# Designing an antibody against an HNH endonuclease

How can an antibody grip a surface where charged side chains, greasy side chains and backbone groups lie close together? Covering a greasy patch is favorable, but burying a polar group is costly unless it finds a partner. That is the problem posed by this site on an HNH endonuclease from Paenibacillus. Every structure and outcome here comes from computation, not experiment.

Target sequence: MDPSEDRCECCGRSGVETTIHHLTPKEYGGVKLPTALLCIPCHRHIHHLFTNKQLIDLELTTISALQLNPAMQSFIRWIRKTPPGTIPKSRKSRNVRRRR

Starting antibody Fv: VH: EVKLQESGGGLVQPGGSMKLSCVASGFTFSRADASWVRQSPEKGLEWVAEIEIKRKNYATHYAESVKGKFIISRDDSKSRLYLQMNSLRAEDTGIYYCVLLRQGQILEEYWGQGTSVTVSS VL: DIQLTQSPAFMAASPGEKVTITCSVSSSPKGGVMHWYQQKSETSPKPWIYGTSNLFSGVPVRFSGSGSGTSYSLTISSMEAEDAATYYCQQYYNNQYTFGGGTKLEIK

Backbone model:
């Protein structure tokens, strides 16, 4: 099967560019463990919300666990209203990091 | 049929340099993370270096024992993996294997037959 | 850096015996897993078990893997002559792959 499908396994949007996310972080031994294809916004947001240690400690190591996480659910609802390929406005408009 | 073929090994004097090559066929090389692993009777299996796929920005990682001496690289258009080895020492002697790892719906890991490197005066 | 210690270094088993090979980790990150390789004379290592307990395609079901934290095992429920080989454990952590020293398993 050719993985030419451009569907994000997190938000479910089609026609998006996807990247490989290691569901168990590589630094915690996730090499050779399951991965997921995620759109760029979903992949970046996971790492915005959670450190690799938090992903392990909170057991956010499956797509189902990520989709059930309240902060991720909020982001998924928001990104599903966004056309494929759109970059989040806050970062684009000022080129300012959203560090807190 | 997947085939990995290493080449470039041989005898080299201490302090010398050598470049190993691995060519892949029957497999989409550009979708696999690539590594070199060496084996000797004294140290057994020892990972040497890894270079990741383009989606991961071709990130490289090295074993501490070879950091600063060896350079891993890849050419996806030629389905080739390389290892430039410099400042070679006797402890770098061994069989060097090309290893490809692709993680999709199915985990695929392939090893070549190895190429022998001997560092001896 | 982590160190993997395999035990025993050598063993022999009769056909039908249960075989257990262990791999100890000097320090363990939470959520760690172990991978295993089989190597026979004059051949390259073969991927055998990944993610602690998952068999690669073609690996006989008499093989199993288990463990967590600092202790992992490869088990053969009933030894067969073709299982004679050297087995290596391997772990990835913090951008480093580490192999165990190997366990040479012979048939009696």
């Amino acid at each position: 099967m050719d993985p030419s499908e451009d569907r994000c396994e997190c938000c479910g949007r089609s026609g998006v560019e996807t990247t490989i996310h290691h569901l168990t972080p590589k630094e915690y031994g996730g090499v050779k463990l399951p991965t997921a294809l995620l759109c760029i916004p979903c992949h970046r947001h996971i790492h915005h919300l959670f450190t690799n240690k938090q992903l392990i400690d909170l057991e956010l190591t499956t797509i189902s666990a990520l989709q059930l996480n309240p902060a991720m659910q909020s982001f998924i609802r928001w990104i599903r209203k966004t056309p494929p390929g759109t970059i989040p406005k806050s970062r684009k408009s000022r080129n300012v990091r959203r560090r807190r | 049929e997947v085939k990995l073929q290493e080449s470039g090994g041989g005898l080299v004097q201490p302090g010398g340099s050598m470049k190993l090559s691995c060519v892949a066929s029957g497999f989409t090389f550009s979708r696999a993370d690539a590594s070199w692993v060496r084996q000797s009777p004294e140290k057994g299996l020892e990972w040497v270096a890894e270079i990741e796929i383009k989606r991961k920005n071709y990130a490289t990682h090295y074993a501490e024992s070879v950091k600063g001496k060896f350079i891993i690289s890849r050419d996806d258009s030629k389905s080739r993996l390389y290892l430039q080895m410099n400042s070679l020492r006797a402890e770098d002697t061994g069989i060097y294997y090309c290893v490809l790892l692709r993680q999709g719906q199915i985990l695929e890991e392939y090893w070549g037959q190895g190429t022998s490197v001997t560092v001896s005066s | 850096d982590i160190q993997l210690t395999q035990s025993p270094a050598f063993m022999a088993a009769s056909p039908g015996e249960k075989v257990t090979i262990t791999c100890s980790v000097s320090s363990s990150p939470k959520g760690g897993v172990m991978h295993w390789y089989q190597q026979k004379s004059e051949t390259s290592p073969k991927p055998w078990i990944y993610g602690t307990s998952n068999l690669f395609s073609g690996v006989p079901v008499r093989f199993s893997g288990s463990g967590s934290g600092t202790s992992y095992s490869l088990t053969i429920s009933s030894m067969e002559a073709e299982d004679a080989a050297t087995y290596y454990c391997q772990q990835y952590y913090n951008n480093q792959y580490t192999f165990g020293g190997g366990t040479k398993l012979e048939i009696k």

Numbering is sequential along each chain. Each design is compared with the parent sequence, the best one so far.

## Design 1

Heavy-chain D33 and G104 only graze target K26 and T35, respectively. Is D33→E/G104→Q predicted to bind worse than the parent sequence?

Result: No, they are comparable, and the parent stays. Heavy-chain E33 forms a salt bridge with target K26, while Q104 rests against target I20 and hydrogen-bonds through its backbone to T35. Added contacts need not bring a net gain.

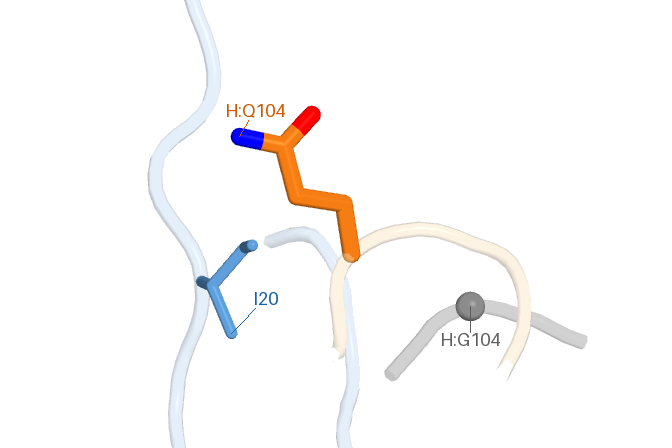
Heavy-chain G104→Q near target I20, with the old side chain gray, the new one orange and target residues blue. Throughout, dashed lines are the polar contacts of just the one model drawn; only those that persist from model to model count as bonds in the text.

## Design 2

Heavy-chain Q103, in CDR-H3, lies against target H22, K32 and T35 and hydrogen-bonds to the backbone of K32 and L33. Following Q103→D, how does predicted binding compare?

Result: It is worse, with no reliable pose. Aspartate is shorter and lacks glutamine's side-chain hydrogen-bond donor, so it probably suits this backbone poorly.

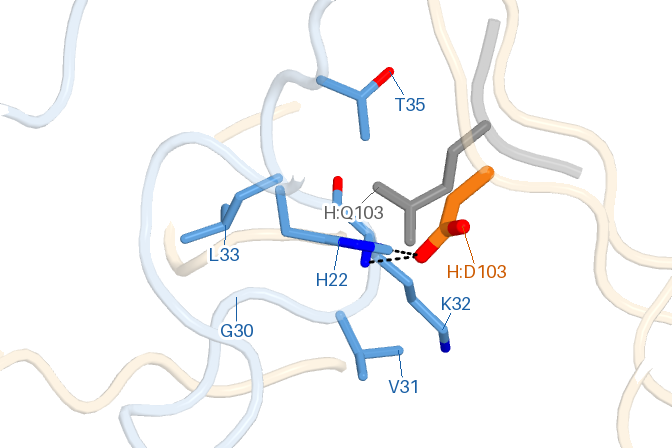
Heavy-chain Q103→D with target H22, G30, V31, K32, L33 and T35.

## Design 3

Heavy-chain R31 has no lasting target contact, and light-chain N94 shares a backbone hydrogen bond with target E27. Weaker or stronger: heavy-chain R31→P/light-chain N94→I?

Result: Neither, by prediction, so the parent stays. The proline makes no lasting contact either, and the isoleucine just brushes target E27. The lost bond seems dispensable.

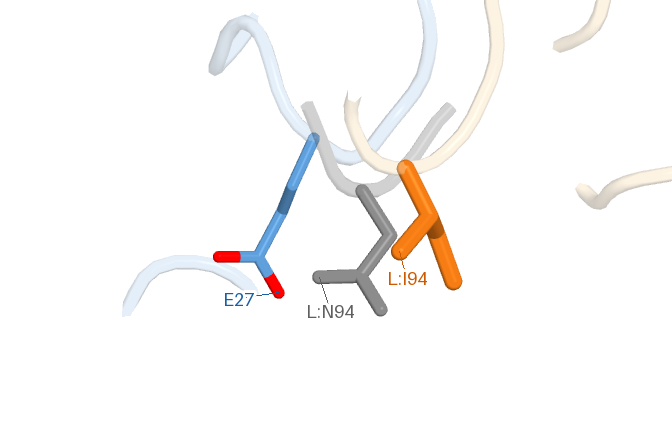
Light-chain N94→I beside target E27.

## Design 4

Heavy-chain R55, in CDR-H2, rests on target T19. Is R55→K predicted to bind worse?

Result: No, far better, and it becomes the parent. The lysine hydrogen-bonds to target T18, including its backbone, and lies against I20. Heavy-chain R31 also gains a salt bridge with target D2 and contact with E5, although light-chain N94 loses its bond. Since the charge is unchanged, better seating on the target strand is the likely cause.

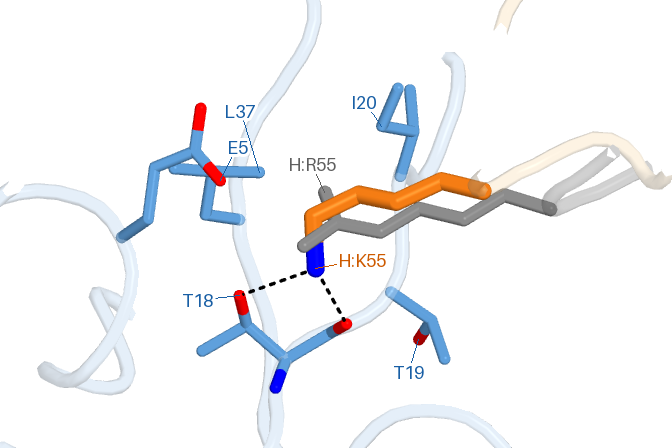
Heavy-chain R55→K with target E5, T18, T19, I20 and L37.

## Design 5

Heavy-chain R31 now forms salt bridges with target D2 and E5, and heavy-chain I53 contacts target I20. Following R31→H/I53→K, how does predicted binding compare?

Result: It is better, and both mutations are kept. Heavy-chain H31 only skims target D2 and S4, and K53 skims target I20, while heavy-chain K55 gains contact with target E5. These contacts do not explain the gain, and neither mutation can be credited alone.

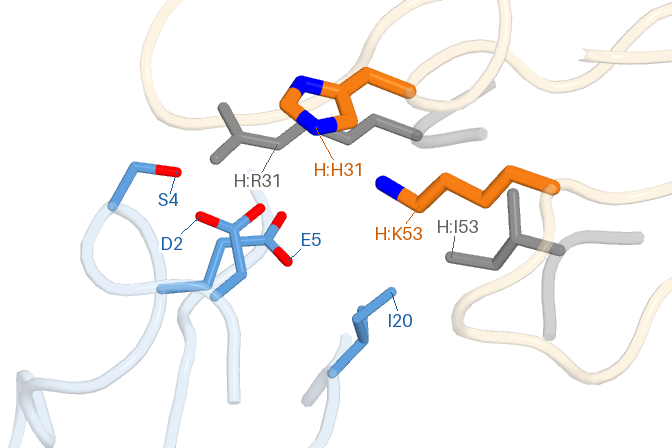
Heavy-chain R31→H/I53→K with target D2, S4, E5 and I20.

## Design 6

Heavy-chain G104 shares a backbone hydrogen bond with target T35, and light-chain G51 grazes target L33. Weaker or stronger: heavy-chain G104→D/light-chain G51→L?

Result: Much weaker by prediction, with no dependable pose. Either new side chain might crowd the interface or strain a loop.

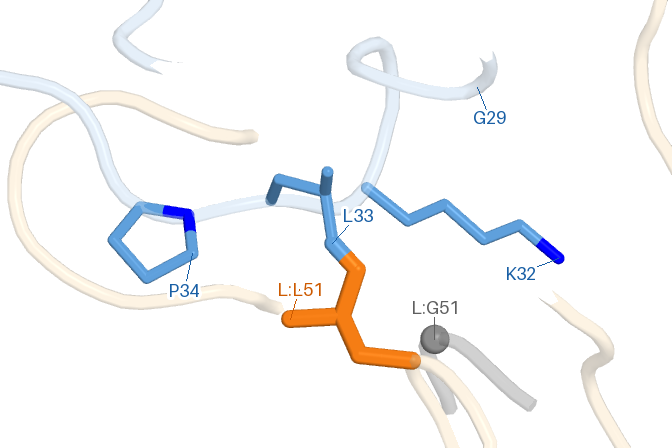
Light-chain G51→L with target G29, K32, L33 and P34.

## Design 7

Heavy-chain K53 scarcely reaches target I20. Is K53→F predicted to bind worse?

Result: No, they are comparable, and the lysine stays. The ring settles on target I20, and heavy-chain Q105 gains contacts with target T35 and I63. However, salt bridges to target K26 and E5 disappear, perhaps cancelling the benefit.

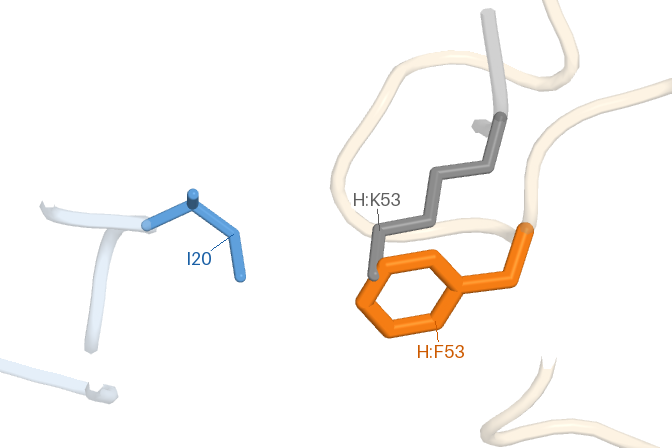
Heavy-chain K53→F beside target I20.

## Design 8

Heavy-chain L101 lies against target K32, and light-chain G31 brushes target Y28 and G29. Following heavy-chain L101→G/light-chain G31→Y, how does predicted binding compare?

Result: It is far worse, and the pose is uncertain. Removing support from target K32 could be responsible, as could adding bulk beside the target loop.

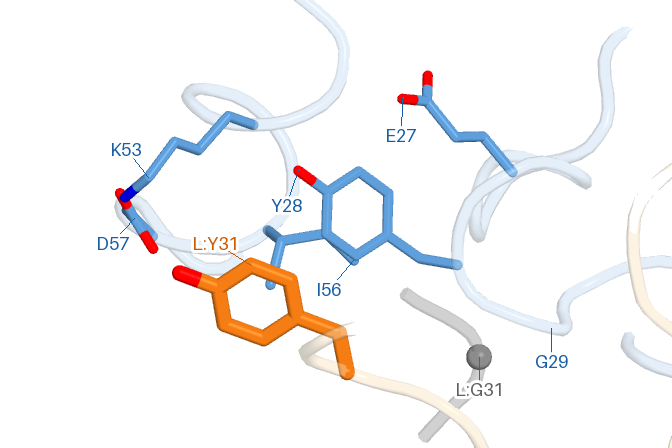
Light-chain G31→Y laid onto the parent's pose, with target E27, Y28, G29, K53, I56 and D57.

## Design 9

Heavy-chain K55 bonds to target T18 and E5 and lies against I20 and L37. Light-chain Y92 contacts target K26 and V31. Weaker or stronger: heavy-chain K55→S/light-chain Y92→T?

Result: Weaker, by prediction, and the pose shifts. The serine holds no steady contact, and the threonine keeps only target V31. Both side chains are probably too short to replace what was lost.

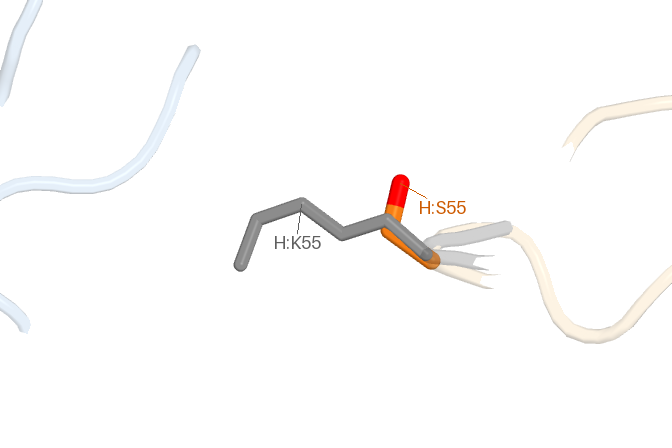
Heavy-chain K55→S, with the old binder laid onto the new pose and no target residue near enough to draw.

## Design 10

Heavy-chain Q103 hydrogen-bonds to the backbone of target V31 and contacts T35, while light-chain G31 grazes target Y28 and G29. Is heavy-chain Q103→S/light-chain G31→W predicted to bind worse?

Result: Yes, far worse. The serine makes only glancing contacts. The tryptophan covers target E27, Y28 and G29, but light-chain K30 and V33 lose their hold there. Lost reach and added bulk may both contribute.

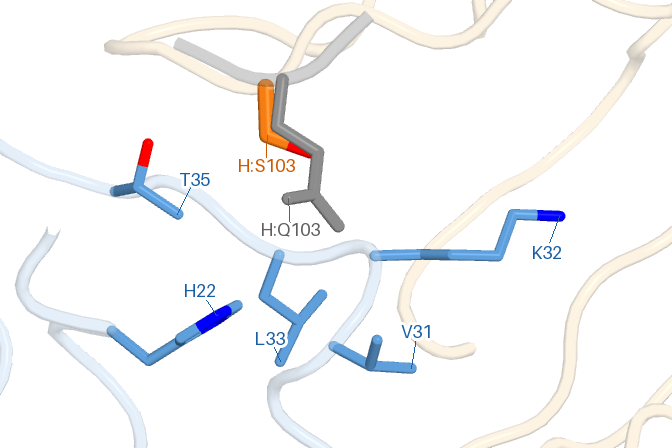
Heavy-chain Q103→S with target H22, V31, K32, L33 and T35.

## Design 11

Light-chain V33, in CDR-L1, sits against target G29. Following V33→R, how does predicted binding compare?

Result: It is far worse, with no trustworthy pose. A long, charged side chain probably cannot fit where valine meets the target loop.

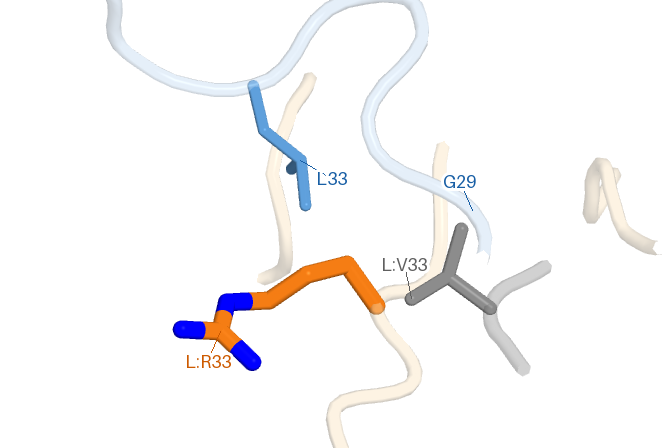
Light-chain V33→R with target G29 and L33.

## Design 12

Light-chain Y50 and G51 lightly touch target K32 and L33, respectively. Weaker or stronger: Y50→F/G51→E?

Result: Much weaker by prediction, and no convincing pose emerges. The lost hydroxyl may matter, but both failing replacements of light-chain G51, though never tested alone, suggest limited room there.

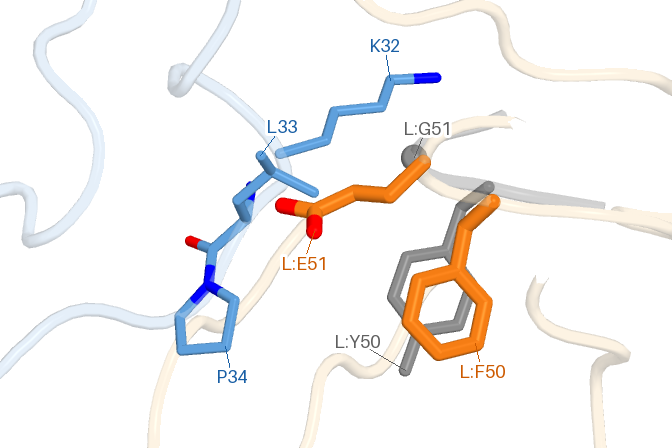
Light-chain Y50→F/G51→E laid onto the parent's pose, with target K32, L33 and P34.

## Design 13

Heavy-chain L101, in CDR-H3, rests against target K32. Is L101→F predicted to bind worse?

Result: No, far better, and it becomes the parent. The ring contacts target K32, which gains a salt bridge with heavy-chain E50. Heavy-chain H31 engages target S4 and E5, while salt bridges to target K26 and E5 are lost. An aromatic face plausibly supports the lysine's hydrocarbon stem and positions its charge.

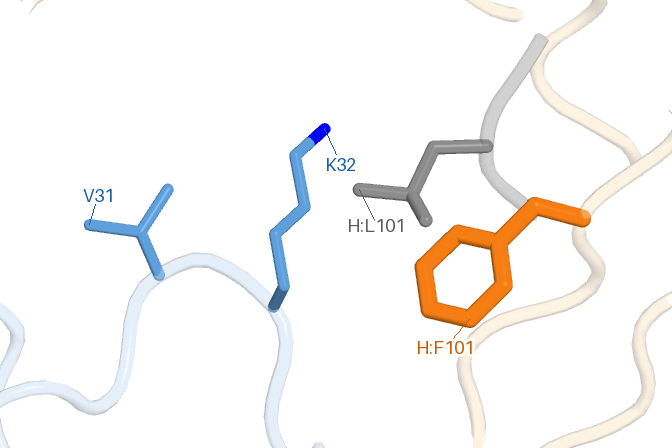
Heavy-chain L101→F with target V31 and K32.

## Design 14

Heavy-chain K55 hydrogen-bonds to target T18 and lies against I20 and L37. Following K55→R, how does predicted binding compare?

Result: It is comparable, and the lysine stays. Arginine keeps those contacts and adds a salt bridge to target E5. Lysine's earlier advantage therefore seems to depend on the surrounding sequence.

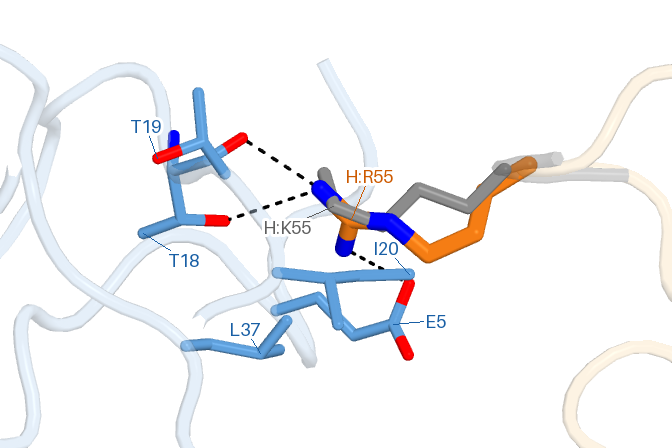
Heavy-chain K55→R with target E5, T18, T19, I20 and L37.

## Design 15

Heavy-chain G104 shares a backbone hydrogen bond with target T35. Weaker or stronger: G104→I?

Result: Weaker, by prediction. The pose shifts, the isoleucine merely brushes target D2, and the salt bridge from heavy-chain E50 to target K32 breaks. Glutamine was tolerated in design 1, so branching near the backbone may matter more than size.

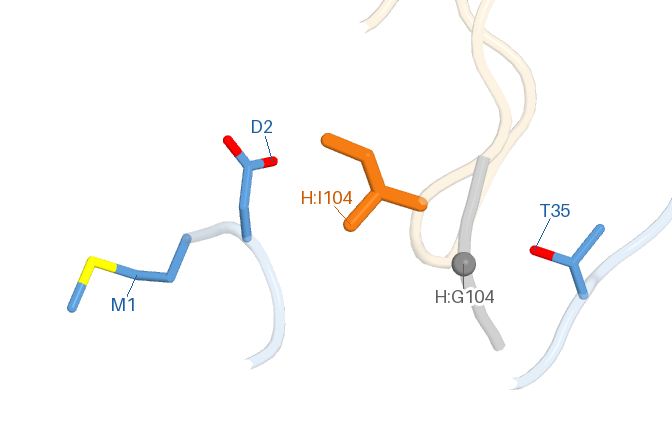
Heavy-chain G104→I with target M1, D2 and T35.

## Design 16

Heavy-chain F101 supports target K32, and light-chain Q96 makes no lasting target contact. Is heavy-chain F101→L/light-chain Q96→R predicted to bind worse?

Result: Yes, far worse. The leucine still meets target K32 and the arginine finds no steady partner. The pose shifts, and heavy-chain E50 leaves target K32 for K26. This fits design 13 in reverse, though the arginine may contribute.

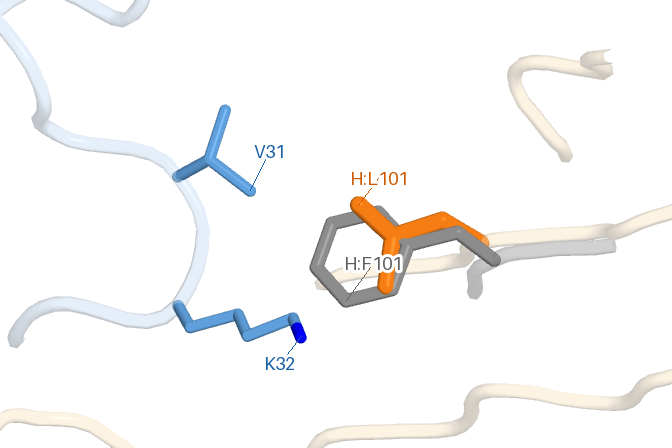
Heavy-chain F101→L with target V31 and K32, the old binder laid onto the new pose.

## Design 17

Heavy-chain K55 contacts target T18, I20 and L37. Heavy-chain Q105 hydrogen-bonds to target E9 and the T35 backbone and touches I63. Following K55→Y/Q105→W, how does predicted binding compare?

Result: It is far worse. Both aromatics keep these contacts, although heavy-chain H31 loses target S4 and E5. The contacts do not readily explain so large a drop.

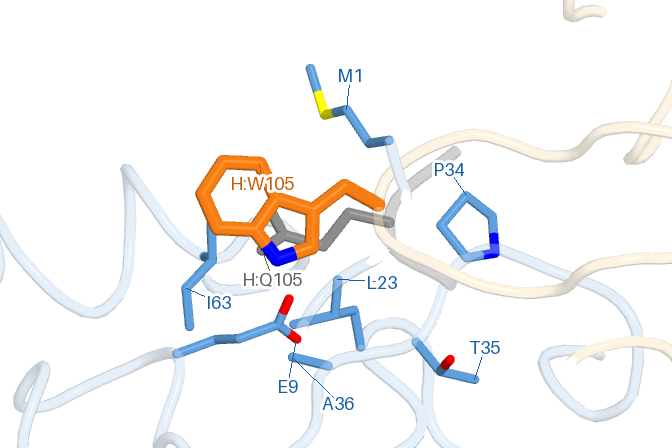
Heavy-chain Q105→W with target M1, E9, L23, P34, T35, A36 and I63.

## What the target wants

Design 13 is the best overall, carrying heavy-chain R31→H/I53→K/R55→K/L101→F. It is predicted to bind far better than the start, with a confidently modelled interface.

Final sequence: VH: EVKLQESGGGLVQPGGSMKLSCVASGFTFSHADASWVRQSPEKGLEWVAEIEKKKKNYATHYAESVKGKFIISRDDSKSRLYLQMNSLRAEDTGIYYCVLFRQGQILEEYWGQGTSVTVSS VL: DIQLTQSPAFMAASPGEKVTITCSVSSSPKGGVMHWYQQKSETSPKPWIYGTSNLFSGVPVRFSGSGSGTSYSLTISSMEAEDAATYYCQQYYNNQYTFGGGTKLEIK

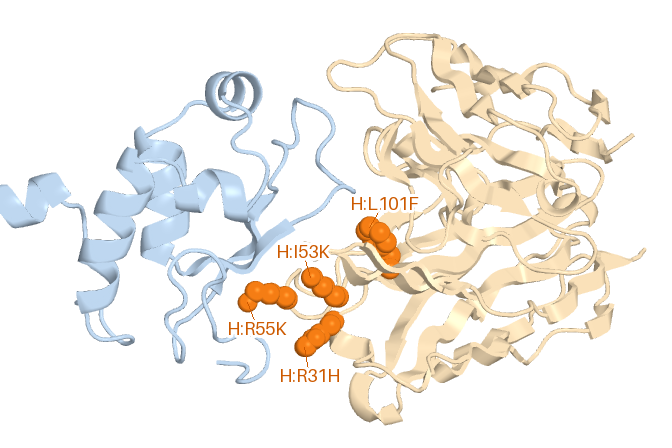
The final complex, with the target pale blue, the binder pale orange and side chains changed from the start as orange spheres.

The predictions favor enclosing target K32 with an aromatic ring at heavy-chain 101, an acid at heavy-chain 50, and light-chain Y92 and Y97. They also favor hydrogen bonds to the target backbone from V31 to T35, supplied by heavy-chain Q103, G104 and Q105. At heavy-chain 55, a long, basic side chain suits target T18, I20 and L37, with arginine matching lysine in the final setting. Heavy-chain 53 accepts lysine or phenylalanine.

The predictions disfavor aspartate at heavy-chain 103, isoleucine at heavy-chain 104 and arginine at light-chain 33. Paired mutations suggest, less firmly, keeping light-chain G31 and G51 small and avoiding aromatics at heavy-chain 55 and 105 together. Extra contacts or salt bridges alone do not assure stronger predicted binding.